Scientist: A tryptophan near the target's N-terminus sits among several binder side chains, at a site made of a short helix and proline-rich loops. The target is an Ig-like domain-containing protein from Endopterygota, and the design is a 73-residue minibinder.

Target sequence: MFAWASWVPPNIDDSVSSSDVIVREGSNISLRCKATGSPTPTVKWKRDDNTKIAINRHINHAVNEWEGATLDIHKISRLDMGAYLCIASNGVPPSVSKRIKVSVD

Starting binder: NEEVERARTVEELLAILERRAREGSSLARLAYEHFRRVYEYAMKNPQSEADRREAERFYFAQIREALRELLAQ

Colleague: That tryptophan is W4, and the binder meets the site with helices 3 and 4. Every structure and outcome here is a computed prediction, not a measurement.

Scientist: The first step pairs F35->Q with F58->R. Binder F35 rests against target W4, and F58 against target V92 and P93. Is the pair deleterious to binding?

Colleague: Yes, it is predicted to be, so the starting design stays. The variant cannot be placed reliably on the target. Polar side chains probably cover these hydrophobic patches poorly, though neither mutation can be blamed alone.

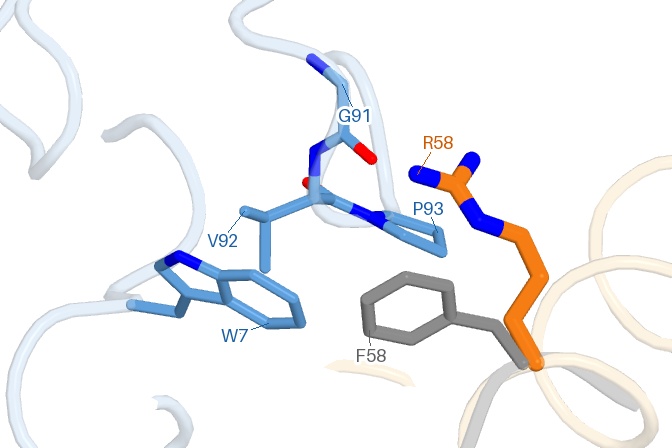
F58->R laid onto the earlier design's pose near target W7, V92 and P93, with the old side chain gray, the new one orange and target residues blue. These views use one predicted model apiece and draw its polar contacts as dashes; the text follows the consensus of the predictions, so the two can differ.

Scientist: On helix 3, V38 touches target P9, while Y41 touches P9 and P94 and hydrogen-bonds to the P10 backbone. Is V38->L with Y41->K a gain or a loss?

Colleague: A large predicted gain, and this becomes the current lead. L38 reaches target W7 as well as P9, while K41 keeps only P94. Binder L27 and L30 pick up target W4, and F58 loses V92. The longer leucine may seat the helix better, but the mutations come together, so the credit is uncertain.

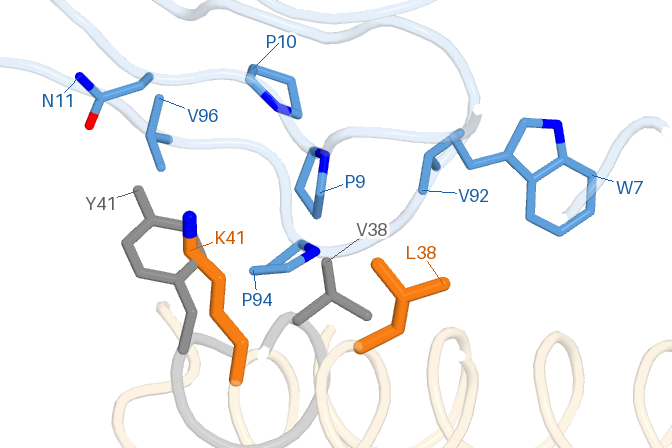
V38->L and Y41->K near target W7, P9, P10 and P94.

Scientist: Q47, in a binder loop, only grazes target S95 and S97. Does Q47->A improve binding over the current lead?

Colleague: No, predicted binding is on a par, so glutamine stays. Alanine makes no lasting contact, which suggests that the glancing touch contributes little.

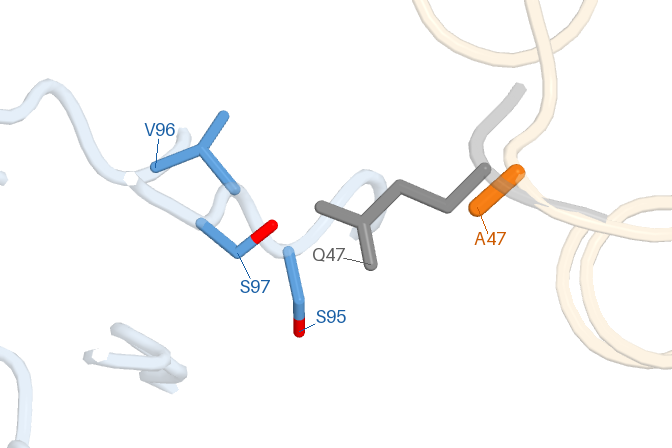
Q47->A near target S95, V96 and S97.

Scientist: S26, on helix 3, has no persistent contact with the target. Is S26->P deleterious?

Colleague: No, it is modelled as neutral and is not kept. Proline also stays clear of the target. It often disrupts helices, but is probably tolerated this near the start of one.

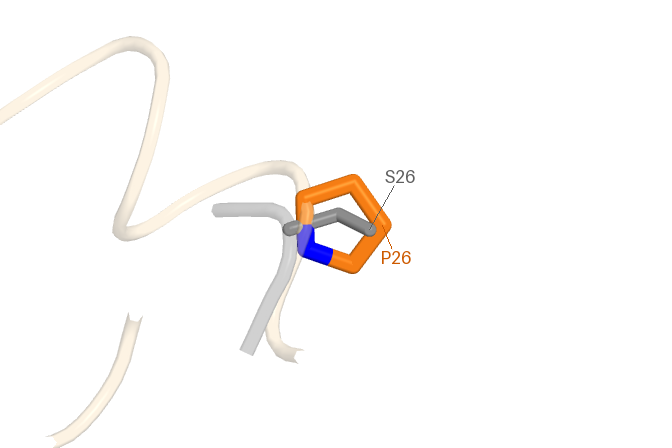
S26->P, with no target residue close enough to draw.

Scientist: A31 on helix 3 lies against target W4, and Q62 on helix 4 against target W7. Is A31->M with Q62->K a gain or a loss?

Colleague: A predicted loss, so both are dropped. Each new residue keeps its tryptophan contact, and binder Q47 gains a hydrogen bond to target S97, but L27 and L30 lose W4. The bulkier methionine may wedge W4 away from them, although the lysine could also contribute.

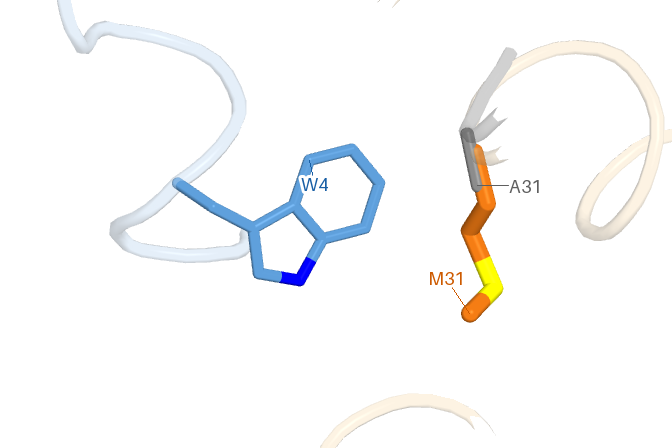
A31->M beside target W4.

Scientist: A66, on helix 4, also touches target W4. Does A66->R bind better than the current lead?

Colleague: No, the prediction is level, and alanine stays. Arginine still touches W4, binder F35 gains target W7, and Q47 bonds to target S97. There seems to be room here for a long, flexible side chain, but added contacts need not bring a benefit.

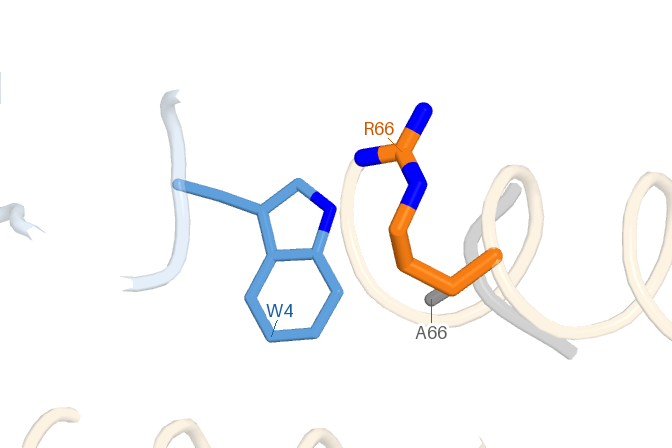
A66->R beside target W4.

Scientist: L27 on helix 3 contacts target F2 and W4, while Q47 brushes target S95 and S97. Is L27->M with Q47->Y deleterious?

Colleague: Yes, binding is expected to weaken, so neither is kept. M27 holds F2 but loses W4, and Y47 finds no stable partner. Thinner packing around W4 or an awkward ring in the loop could be responsible; this step cannot separate them.

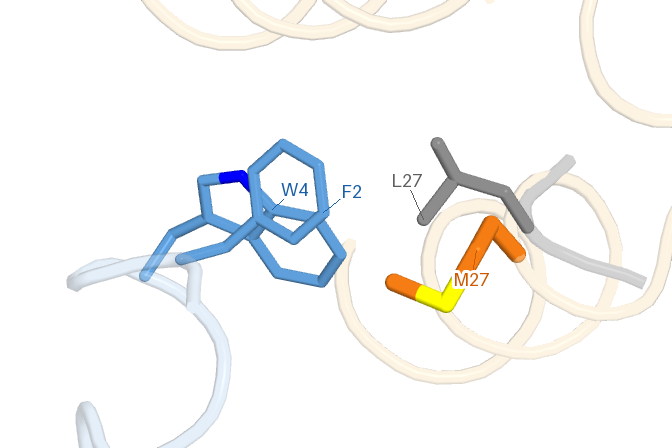
L27->M near target F2 and W4.

Scientist: What about Q62->H alone, where glutamine lies against target W7: gain or loss?

Colleague: Seemingly neither; it is a computed wash, and is set aside. Histidine keeps W7, and binder F58 adds target G91 and V92. Either polar side chain apparently serves beside this tryptophan.

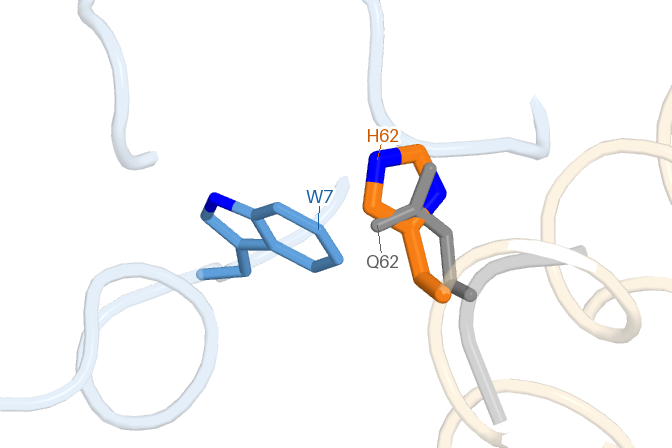
Q62->H beside target W7.

Scientist: A42 on helix 3 just skims target P93 and P94, as Q47 does S95 and S97. Does A42->R with Q47->K improve on the current lead?

Colleague: No, predicted binding declines sharply, and the pair is discarded. No dependable bound arrangement emerges, so there are no new contacts to read. Arginine may be too large for the space beside the prolines, but its effect is not isolated from the lysine's.

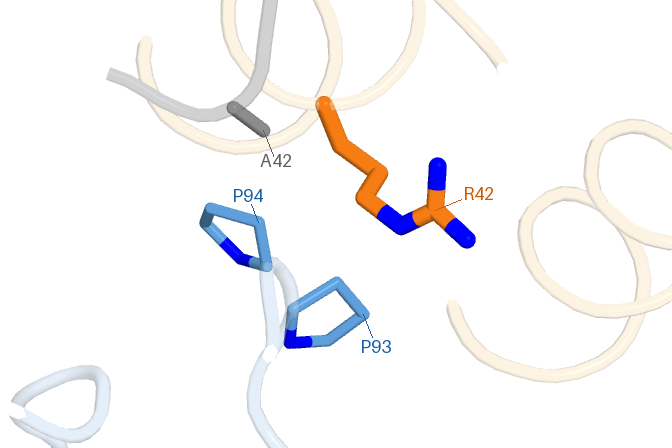
A42->R near target P93 and P94.

Scientist: H34, on helix 3, hydrogen-bonds to the backbone of target W4 and rests against W4 and A5. Is H34->W deleterious?

Colleague: Yes, in the prediction, so it is not adopted. Tryptophan keeps those contacts, yet binder L27 and L30 lose W4. The larger ring plausibly shifts the target's short helix away from them.

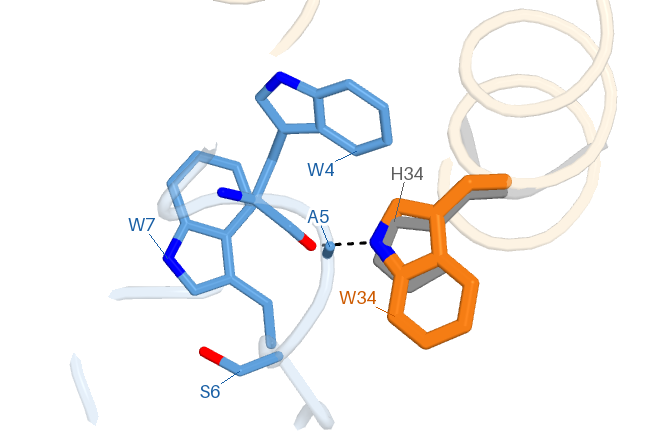
H34->W near target W4, A5, S6 and W7.

Scientist: E69 on helix 4 leans on target F2. Is E69->D a gain or a loss?

Colleague: Neither, as modelled, and glutamate stays. The shorter aspartate no longer holds F2, which suggests that this contact is dispensable.

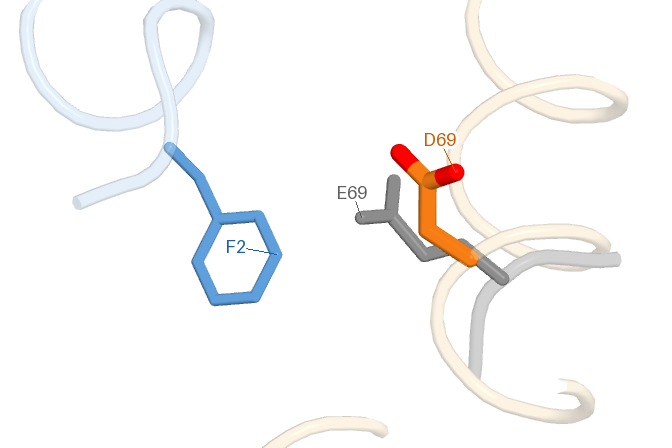
E69->D near target F2.

Scientist: Back at binder Q47, with its faint touch on target S95 and S97, does Q47->T improve binding?

Colleague: No, it is predicted to match the current lead, which stands. Like alanine, threonine makes no consistent contact, so the interface seems not to depend on this glutamine.

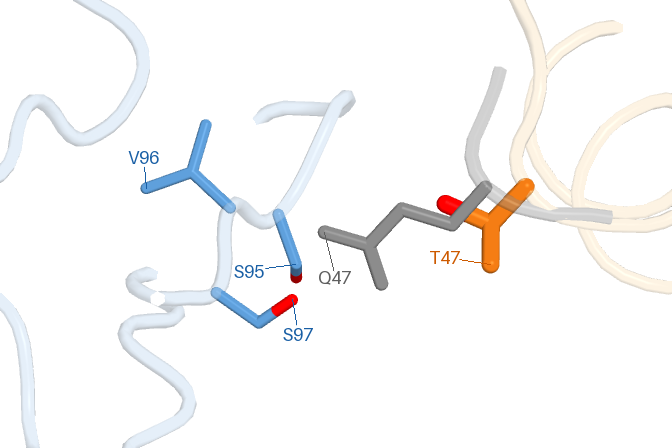
Q47->T near target S95, V96 and S97.

Scientist: Binder L38 spans target W7 and P9. Is L38->I deleterious?

Colleague: Yes, computed binding worsens, so leucine stays. Isoleucine keeps P9 but loses W7, although binder F35 gains a W7 contact. The two are isomers, so shape is the likely cause: isoleucine branches next to the backbone, like the original valine, and both miss W7. Leucine carries its branch farther out.

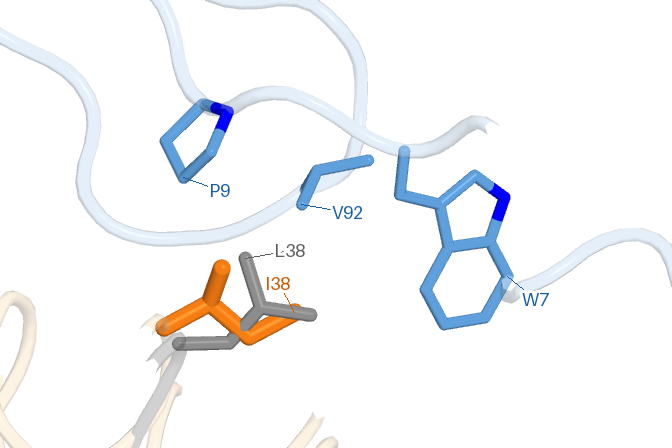
L38->I near target W7, P9 and V92.

Scientist: Binder L27 touches target F2 and W4, and K41 touches target P94. Is L27->M with K41->I a gain or a loss?

Colleague: A predicted wash, and neither is carried forward. M27 again keeps only F2, while I41 holds P94, presumably much as lysine's hydrocarbon stem does. That casts suspicion on Y47 in the earlier step with M27, unless isoleucine is masking a cost here.

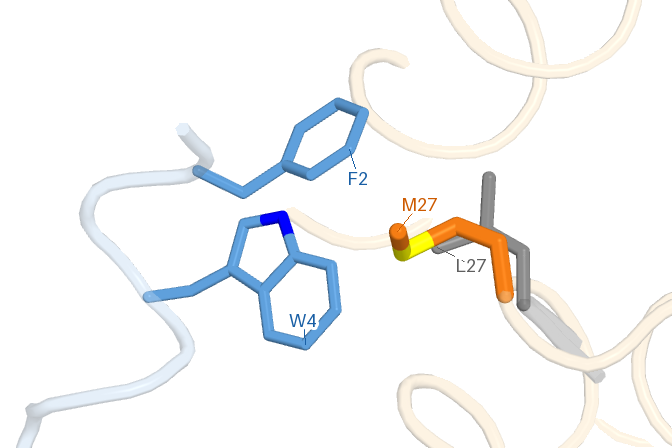
L27->M beside target F2 and W4.

Scientist: Now K41->I comes with A55->I. Binder K41 sits on target P94, and A55, on helix 4, sits on P93. Does this version improve binding?

Colleague: No, modelled binding declines, and the current lead stays. I41 keeps P94, but I55 scarcely meets P93, and binder L27 loses target W4. Since I41 also appears in a neutral pair, the likelier cause is bulk at position 55 disturbing the fit against the proline loop.

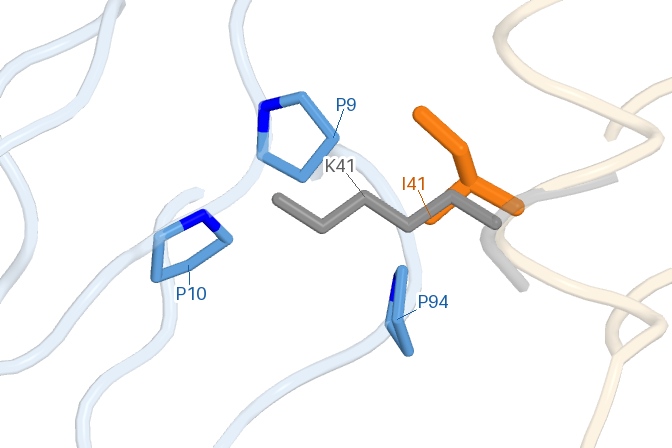
K41->I near target P9, P10 and P94.

Scientist: Is E69->Y deleterious, given that the glutamate lies against target F2?

Colleague: No, it is expected to be neutral, and is left out. Tyrosine touches F2 too, but pairing aromatic rings offers no evident advantage, perhaps because this spot is peripheral.

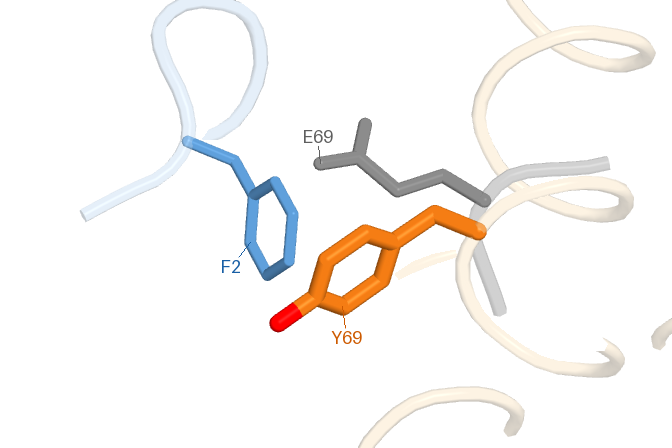
E69->Y near target F2.

Scientist: On helix 3, L30 touches target W4, and L38 touches target W7 and P9. Is L30->I with L38->T a gain or a loss?

Colleague: A large predicted loss, so both leucines stay. The variant has no trustworthy placement on the target. Threonine is short, polar and branched next to the backbone, so it probably bridges W7 and P9 poorly, though I30 may share the blame.

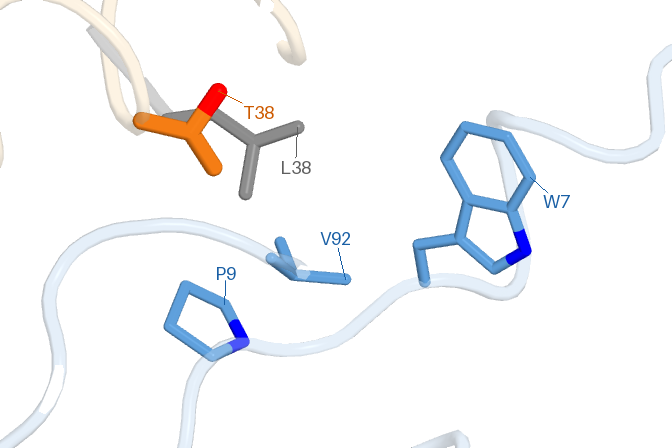
L38->T near target W7, P9 and V92.

Scientist: Binder H34 touches target W4 and A5 and bonds to the W4 backbone. Does H34->Q improve on the current lead?

Colleague: Yes, predicted binding improves, and this becomes the current lead. Glutamine hydrogen-bonds to the backbones of target W4, A5 and W7 while still resting against W4. Its slim, flexible amide can both donate and accept hydrogen bonds, which probably suits this backbone better than a rigid histidine or tryptophan ring.

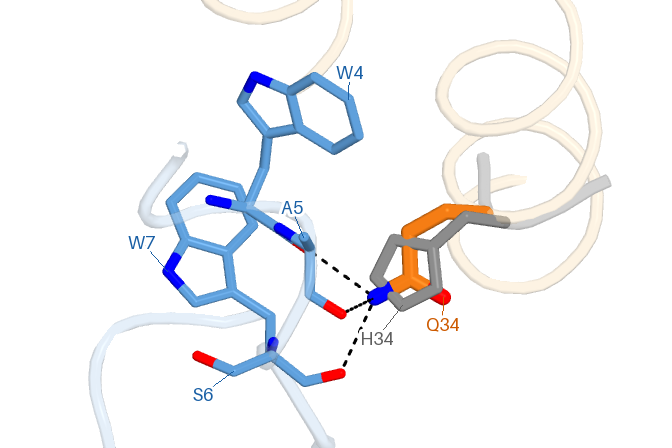
H34->Q near target W4, A5, S6 and W7.

Scientist: Which design is best overall?

Colleague: The one carrying V38->L, Y41->K and H34->Q. It is predicted to bind far better than the start, with a confidently modelled interface.

Final binder: NEEVERARTVEELLAILERRAREGSSLARLAYEQFRRLYEKAMKNPQSEADRREAERFYFAQIREALRELLAQ

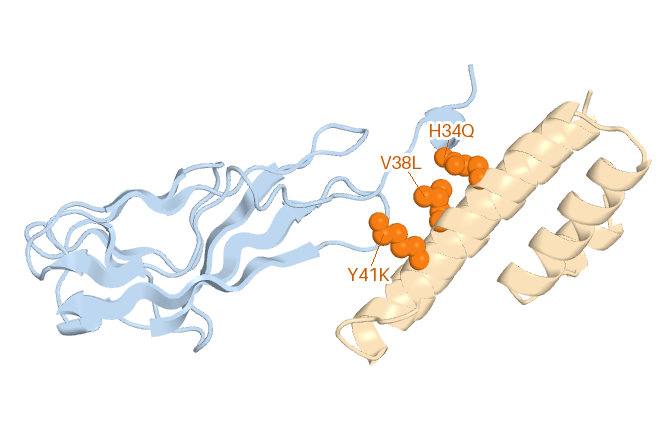
The whole final complex, with the target pale blue, the binder pale orange and the side chains that differ from the start as orange spheres.

Scientist: So what does this target want from a binder?

Colleague: The predictions favor a close hydrophobic fit around target W4, supplied by binder L27, L30, A31, F35 and A66, with glutamine at 34 bonding to the nearby target backbone. They favor leucine at 38 to bridge target W7 and P9, with binder F58 and Q62 also flanking W7. Positions 34 and 38 have the clearest support, because single mutations there change the outcome.

At the target's proline loop, binder A55, F58 and Y59 cover P93, and Y59 also bonds to its backbone. Lysine at 41 covers P94, and isoleucine may serve too. The single mutations at binder positions 26, 47, 62, 66 and 69 make little predicted difference.

The predictions disfavor tryptophan at 34 and side chains branched next to the backbone at 38. Less certainly, since the evidence comes from paired mutations, they argue against bulk at 31, 42 and 55, tyrosine at 47, and polar replacements for F35 and F58.